Substitutions in an antibody Fv directed at a bacterial 4Fe-4S ferredoxin-type domain-containing protein

Target sequence: MGYHEWKSCIDACLQCAAVCNHCAASCTQEDDVNMMANCIALDMQCAAVCYTAAQLMSMGSDKAKAMCVICAELCEACGNECGKHDMKHCQECSQLCLACAQECRKMAA

Starting Fv sequence: VH: EVQLVESGGGLVQPGGSLRLSCAASGLTISEYDMRWVRQAPGKGLEWVSLISHEGSTKYADSVKGRFIISRHNSKNILYLQMNSLRAEDTAVYFCARMFTIRDGPVWGQGTAVTVSA VL: DIQLTQSPSFLSASVGDRVTITCRASQGIDDALAWYQQKPGRAPKLLIYAADKLQSGVPSRFSGSGSGTVFTLTISSLQPEDFATYYCQQYESISLTFGQGTKLEIK

In silico complex, binder last:
């Protein structure tokens, strides 16, 4: 029931978690890591909640909608922060996080 | 629409100073990483400086210690203070907001700086 | 810094020709490469981003390929308006760099 109905949101969360981890790792390669600090912090938070949201949705948990509200907020914050940087890994992260936030809002509605 | 307009270029003697301005409309410069890029006559593009949306700055080695990027958020203006100017600083200077997820980059038309005795 | 080297630096071609420009990076940059066109007295115009994605409004005769360290820009059938200087630019690192440029002139 929940898994198949929520499959689009589950997939978006897993993609977002992966790209957020990639972006965080890429940001640590900059000589001036401090310039990337907010991006890294939001990437790590977004990845964590996206994995959790995907897990709860896959299990049909009655907490899945509540988790998706939090996930949408963090994905939107992460997407907006990363989108301010012009490196490709930041832009790719922004795109997937904002798409994930939309999916999570639809699921929580 | 989205527009960047540079000004403040001109002729200056070696060792002199000049401040470039970049007025932005249709975007809020404090919400993006903003850059200066220059192009010497008949030469390629060279990155000069960056101010991050958080206010951190970075410079190309060729200008470090001589140039200062800054911005005035409420006026929506980006600045490049150029000190101790050298002949090799002669170029057209562009301000730019580089690629975003929704839009391509936005470049100004450039302002020319000539450093000669 | 990541160095980008373009070849050729200068290219002479005729309208209708197919041309290829190569950009080599000093280290791997995945697909974080953009191509720009610049005409004299003008700001650069983005053609290709993410190595192979065509920017909106750019004619389909432009295409890009490559990943890692070697990238190509191809113009399948030159038009009169395509005579310009072309630059590759990497955006893998916050320290953006440009290739030295390839000037494309009419034969």
């Amino acid at each position: 029931m929940g898994y198949h109905e929520w499959k689009s949101c589950i997939d978006a969360c897993l993609q977002c978690a992966a790209v957020c981890n990639h972006c965080a790792a890429s940001c640590t390669q900059e000589d001036d890591v401090n310039m990337m600090a907010n991006c890294i912090a939001l990437d790590m938070q977004c990845a964590a909640v996206c994995y959790t949201a995907a897990q709860l949705m896959s299990m049909g948990s009655d907490k899945a909608k509540a988790m998706c509200v939090i996930c949408a907020e963090l994905c939107e914050a992460c997407g907006n922060e990363c989108g301010k940087h012009d490196m490709k890994h930041c832009q790719e992260c922004s795109q997937l996080c904002l798409a994930c936030a939309q999916e999570c809002r639809k699921m929580a509605a | 629409e989205v527009q960047l307009v540079e000004s403040g270029g001109g002729l200056v003697q070696p060792g002199g100073s000049l401040r470039l301005s970049c007025a932005a409309s249709g975007l809020t410069i404090s919400e993006y990483d903003m850059r200066w890029v220059r192009q010497a006559p008949g030469k390629g593009l060279e990155w000069v400086s960056l101010i991050s949306h958080e206010g951190s700055t970075k410079y190309a080695d060729s200008v470090k210690g001589r140039f200062i990027i800054s911005r005035h958020n409420s006026k929506n203006i980006l600045y490049l203070q150029m000190n101790s100017l050298r002949a090799e600083d002669t170029a057209v200077y562009f301000c730019a907001r580089m690629f975003t997820i929704r839009d391509g980059p936005v470049w100004g038309q450039g302002t020319a700086v000539t450093v000669s005795a | 810094d990541i160095q980008l080297t373009q070849s050729p630096s200068f290219l002479s071609a005729s309208v209708g020709d197919r041309v290829t420009i190569t950009c080599r990076a000093s280290q791997g940059i995945d697909d974080a490469l953009a191509w720009y066109q610049q005409k004299p007295g003008r700001a650069p115009k983005l053609l290709i981003y993410a190595a192979d994605k065509l920017q909106s409004g750019v004619p389909s005769r432009f295409s890009g390929s490559g990943s890692g360290t070697v990238f190509t820009l191809t113009i399948s059938s030159l038009q009169p308006e395509d005579f310009a200087t072309y630059y590759c630019q990497q955006y893998e690192s916050i320290s953006l760099t440009f290739g030295q440029g390839t000037k494309l002139e009419i034969k």

Binder residues carry the prefix H: (heavy chain) or L: (light chain), and unprefixed residues belong to the target. Numbering is sequential along each chain and follows no antibody scheme. All structures and binding effects described here were computed, and none was measured.

The site lay on helices and loops of the target. It centred on the stretch from E81 to Q95, including the loop formed by H85, D86 and M87, and extended to a neighbouring patch around E30, M35 and N38. Each trial was compared with the parent sequence, meaning the best design up to that point.

Trial 1. The substitution was I to Y at position L:94, in CDR-L3. The isoleucine lay against E30, M35 and M87, and its backbone hydrogen-bonded to E30. Computed binding went down. The tyrosine kept the backbone bond and both methionine contacts, reached M36 and hydrogen-bonded to H85. However, it no longer rested against E30, and neighbouring L:S93 lost its hydrogen bond to that residue. Accommodating the larger ring may have loosened this edge of the interface.

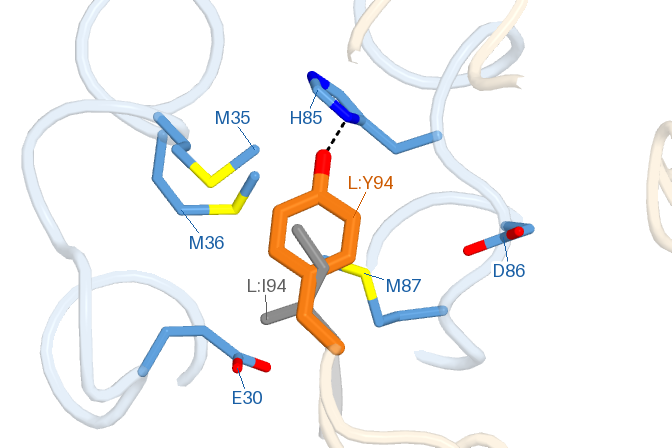
I to Y at L:94 near E30, M35, M36, H85 and M87, with the old side chain in gray, the new one in orange and target residues in blue. Dashes in these pictures mark polar contacts in a single prediction; a bond that most other predictions lack is treated as absent in the text.

Trial 2. In CDR-H1, D was changed to E at position H:33. The aspartate made a backbone-to-backbone hydrogen bond with K84 and both touched and hydrogen-bonded to H85, while sitting close to the like charge of D86. The variant ranked about level with the parent sequence. Glutamate retained the H85 interactions and traded the K84 bond for one to the backbone of D86. Despite added contacts elsewhere, an acid still faced an acid, which may explain why little changed.

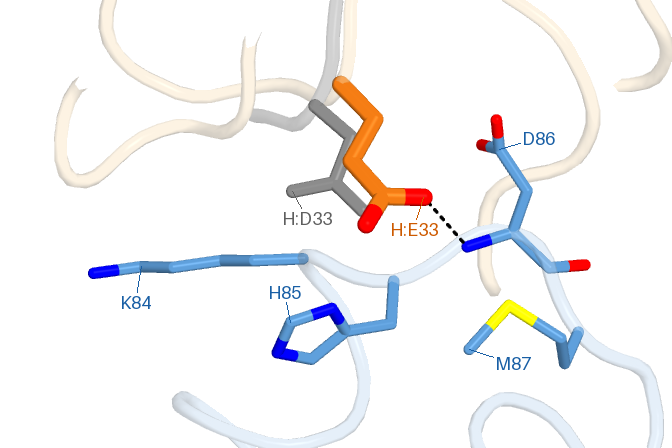
D to E at H:33, shown with K84, H85, D86 and M87.

Trial 3. Two CDR-L3 substitutions were made together, E to N at position L:92 and S to T at position L:93. The glutamate only grazed E30, M87 and H89, whereas the serine hydrogen-bonded to E30. The pair was expected to enhance affinity and entered the parent sequence. Both new residues made only marginal contact, the serine's hydrogen bond disappeared, and H:K58 settled against M35. Removing a negative charge near E30 could have helped, but the contacts offered no clear explanation, and neither substitution was tested alone.

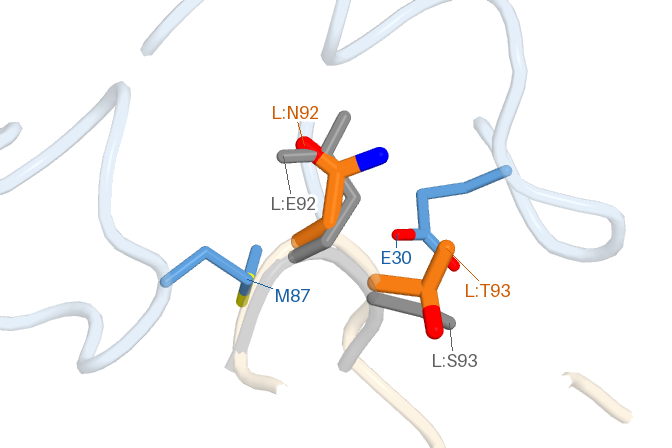
E to N at L:92 and S to T at L:93, beside E30 and M87.

Trial 4. This trial introduced D to Y at position H:33, replacing the aspartate that bonded to K84 and H85 next to D86. Computed binding went up, and the tyrosine was carried forward. It preserved the hydrogen bond and packing with H85 and also lay against D86, although the K84 backbone bond and the contact of H:L50 with M35 were lost. Unlike either acid, tyrosine could cover this loop without repelling D86, which was the likely advantage.

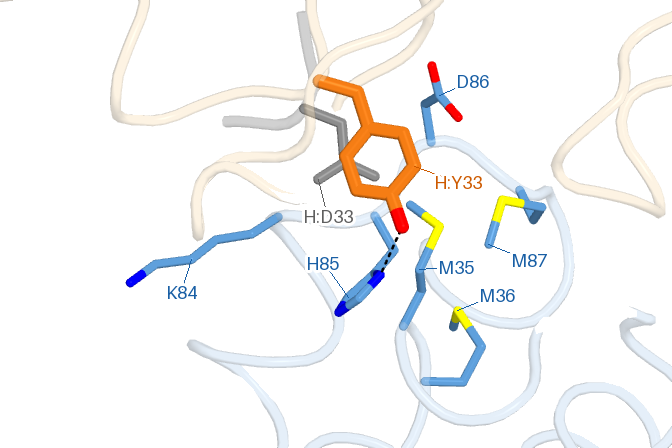
D to Y at H:33, with M35, M36 and the stretch from K84 to M87.

Trial 5. Next came Y to P at position L:91, in CDR-L3. The tyrosine rested on M87 and K88 and shared a backbone-to-backbone hydrogen bond with K88. This design ranked far worse. The backbone bond survived, but proline made neither side-chain contact, and L:D31 no longer packed against K88. New heavy-chain contacts with M35, M87 and Q91 did not compensate. Proline probably left K88 poorly supported, offering neither a broad surface nor an opposite charge, and may also have strained the loop.

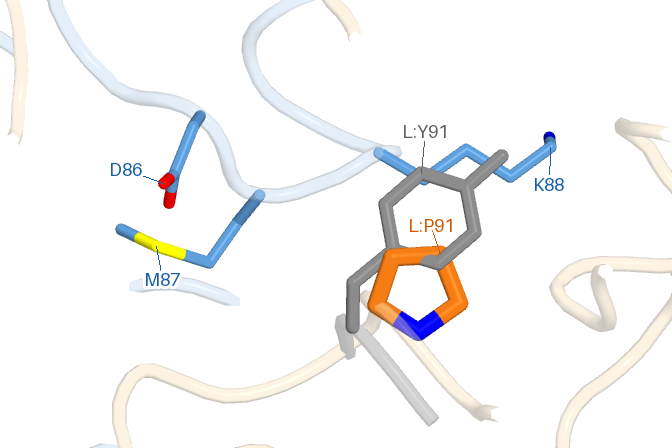
Y to P at L:91, opposite D86, M87 and K88.

Trial 6. The substitution was R to Y at position H:35, in CDR-H1, where the arginine formed a salt bridge with D86. It was expected to reduce affinity. Tyrosine still touched D86 and hydrogen-bonded to it, and further contacts appeared elsewhere. A neutral hydroxyl was apparently a poor replacement for a positive charge beside this carboxylate.

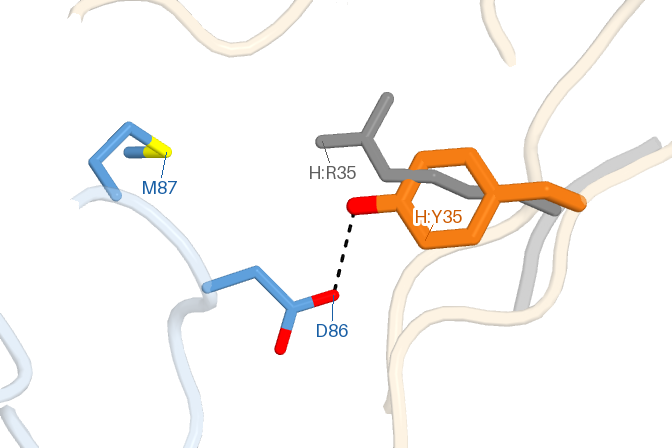
R to Y at H:35, shown with D86 and M87.

Trial 7. Y was changed to D at position L:91, removing the ring that lay across M87 and K88. The variant ranked better and became the parent sequence. Aspartate gave up M87 but kept both the backbone bond and the packing with K88. In addition, L:A50 came into contact with K88, and H:T100 with Q91. An aromatic ring was therefore dispensable here. A small acidic residue plausibly suited the lysine's charge and let the Fv sit closer, although no salt bridge from the new aspartate was modelled.

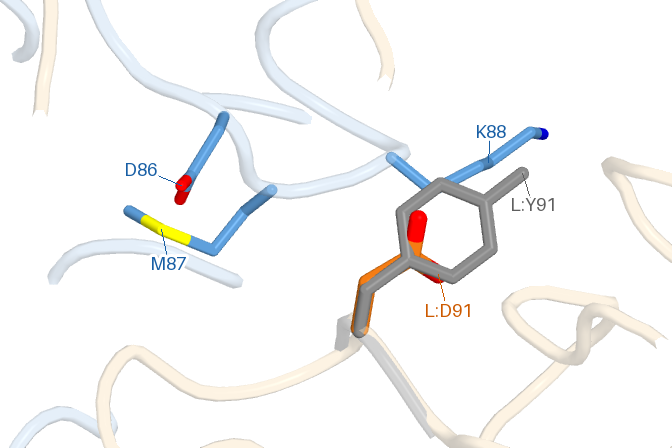
Y to D at L:91, with D86, M87 and K88.

Trial 8. This trial combined S to N at position H:56, in CDR-H2, with A to R at position L:32, in CDR-L1. The serine touched M35, and the alanine touched K88. Computed binding went down sharply. Asparagine maintained the M35 contact, while arginine hydrogen-bonded to H22, lay along K88 and H89, and formed a salt bridge with the target's E92. Meanwhile K88 lost its salt bridge and packing with L:D31, as well as its contact with L:A50. A bulky cation disturbing the lysine's surroundings was the likelier cause, though the two substitutions were not separated.

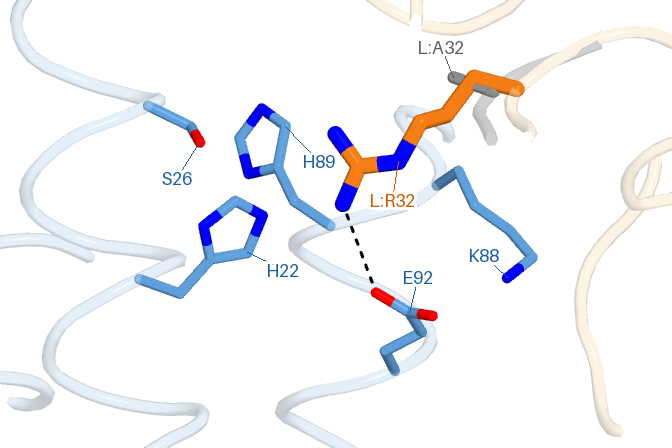
A to R at L:32, among H22, S26, K88, H89 and E92.

Trial 9. E to K at position H:54, in CDR-H2, was paired with D to Y at position L:91. The glutamate hydrogen-bonded to N38 near the like-charged E81, and the aspartate lay against K88, bonded to its backbone. Together the substitutions ranked worse. The lysine scarcely reached N38 or E81, so a hydrogen bond was lost with no salt bridge in return. The tyrosine regained M87, but the L:A50 and H:T100 contacts acquired in trial 7 vanished. Reversing that earlier gain might account for the decline, leaving the lysine's own effect uncertain.

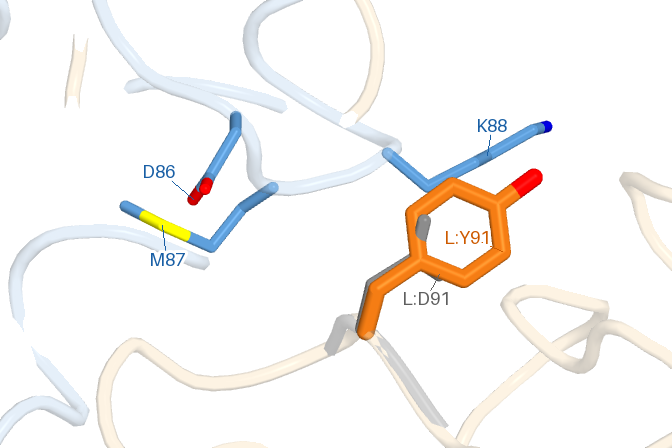
D to Y at L:91, facing D86, M87 and K88.

Trial 10. In CDR-H2, H was changed to D at position H:53. The histidine hydrogen-bonded to E81 and nestled against K84 and H85. The substitution was expected to reduce affinity. Aspartate stayed against K84 and formed a salt bridge with it, but lost E81 and H85. An exposed ion pair was probably worth less than the ring's fit, especially as it placed a negative charge near E81.

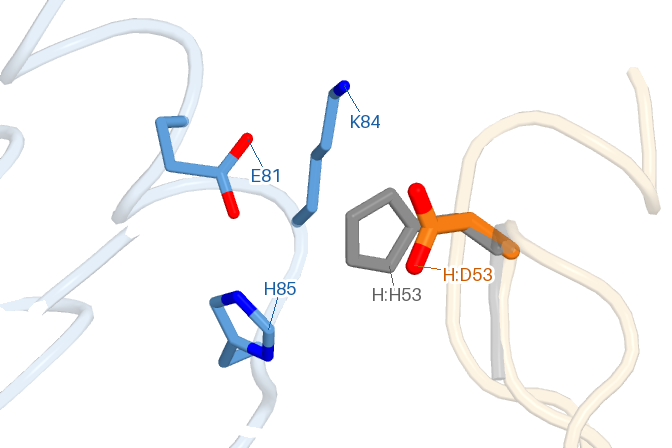
H to D at H:53, with E81, K84 and H85.

Trial 11. I to Y at position L:94 was tried on the updated parent sequence, in which the isoleucine still contacted E30, M35 and M87. Computed binding was essentially unchanged. This time the tyrosine retained all of those contacts and the E30 backbone bond, and it also touched D32 and hydrogen-bonded to its backbone. The difference from trial 1 may reflect the altered neighbours, since there was no longer an L:S93 bond to lose. In neither setting did the extra bulk bring a predicted benefit.

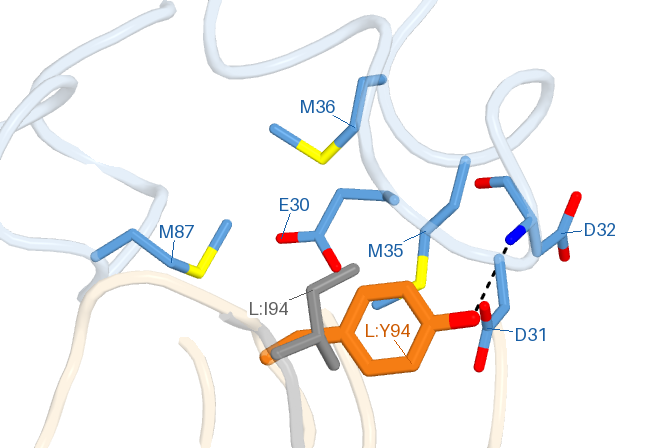
I to Y at L:94, near E30, D31, D32, M35, M36 and M87.

Trial 12. Two CDR-H1 substitutions were combined, Y to E at position H:33 and R to M at position H:35. The tyrosine covered H85 and D86 and hydrogen-bonded to H85, and the arginine was the ionic partner of D86. The design ranked far worse. Its placement on the target was too uncertain for contacts to be assigned. Chemically, the pair removed a positive charge and restored a negative one beside D86, a plausible cause that could not be apportioned between them.

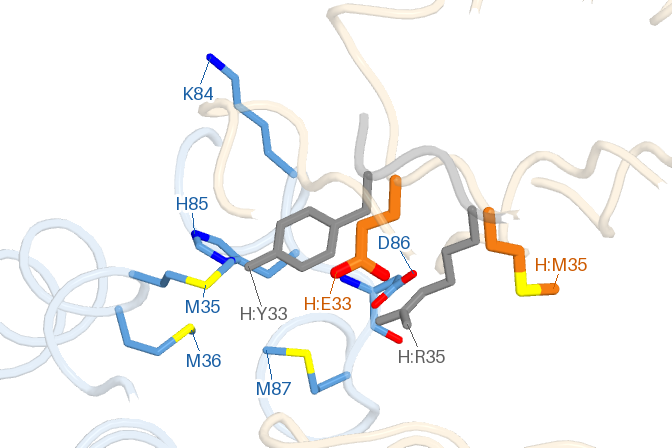
Y to E at H:33 and R to M at H:35, laid onto the earlier design's pose beside M35, M36 and K84 to M87.

Trial 13. R to L at position H:35 altered only the residue that formed the salt bridge with D86. It was expected to reduce affinity greatly. Leucine hardly reached D86, and H:H53 lost its hydrogen bond to E81. Together with trial 6, this suggested that D86 was best served by a positive charge, less well by a neutral hydrogen-bond donor, and poorly by a hydrocarbon.

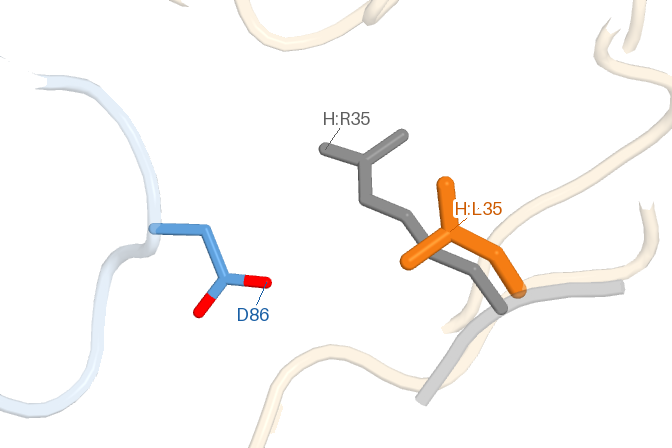
R to L at H:35, opposite D86.

Trial 14. The substitution was K to Y at position H:58, a CDR-H2 residue that rested against M35. Computed binding went down. Tyrosine kept that contact and added packing and a hydrogen bond with D32. However, H:S56 left M35, H:H53 lost its bond to E81, and L:D31 came near the like charge of the target's E92. The ring seemed to gain local contacts by shifting the wider interface unfavourably.

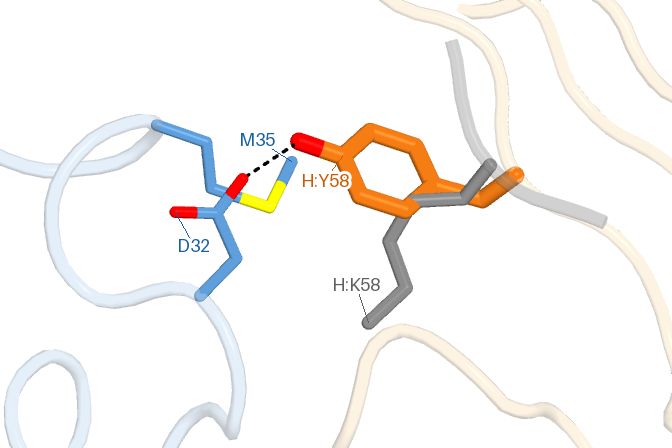
K to Y at H:58, shown with D32 and M35.

Trial 15. S to D at position H:52, in CDR-H2, accompanied T to H at position H:100, in CDR-H3. The serine lay at the fringe of M35, and the threonine touched Q91. The variant ranked about the same, and the parent sequence was retained. Aspartate made fuller contact with M35, whereas histidine only brushed G83 and Q91. With H:F99 and H:I101 now resting on Q91, the contacts appeared to have been redistributed without net gain.

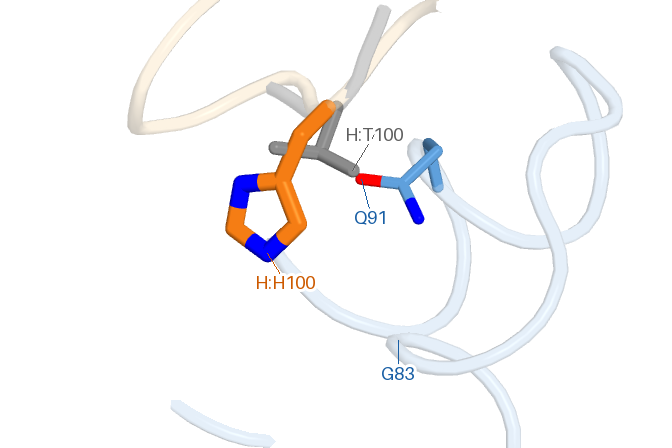
T to H at H:100, near G83 and Q91.

The best design was the one from trial 7. It carried D to Y at H:33, Y to D at L:91, E to N at L:92 and S to T at L:93. It ranked far better than the starting Fv, and its interface was modelled with confidence.

Final Fv sequence: VH: EVQLVESGGGLVQPGGSLRLSCAASGLTISEYYMRWVRQAPGKGLEWVSLISHEGSTKYADSVKGRFIISRHNSKNILYLQMNSLRAEDTAVYFCARMFTIRDGPVWGQGTAVTVSA VL: DIQLTQSPSFLSASVGDRVTITCRASQGIDDALAWYQQKPGRAPKLLIYAADKLQSGVPSRFSGSGSGTVFTLTISSLQPEDFATYYCQQDNTISLTFGQGTKLEIK

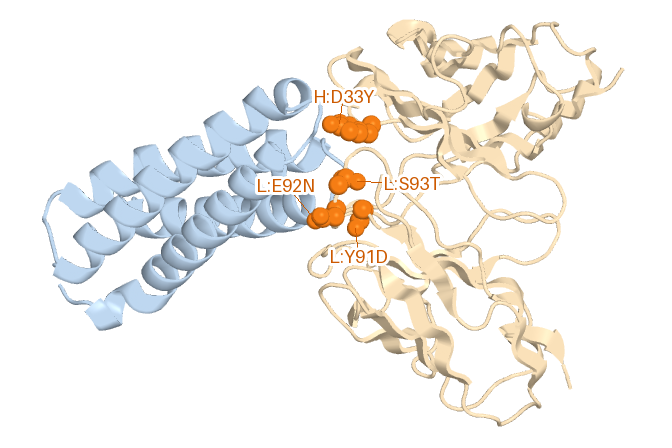
The final complex, with the target in pale blue, the binder in pale orange and side chains that differ from the start as orange spheres.

Overall, the predictions favoured a binder organised around D86 and K88. At D86 they favoured arginine at H:35 for the salt bridge, with a neutral tyrosine at H:33 covering H85 and D86. At K88 they favoured compact, acidic surroundings, comprising aspartates at L:31 and L:91 and alanines at L:32 and L:50. Histidine at H:53 suited the junction of E81, K84 and H85. Isoleucine at L:94 and lysine at H:58 sufficed around M35, while CDR-H3 held Q91 and Q95. The neutral pair of asparagine and threonine was preferred at L:92 and L:93.

The predictions argued against uncharged residues at H:35, acids at H:33 or H:53, proline at L:91, tyrosine at H:58 and, less certainly, a large cation at L:32. New hydrogen bonds and salt bridges gave no predicted benefit when they came at the expense of the existing hold on D86, K88 or E81.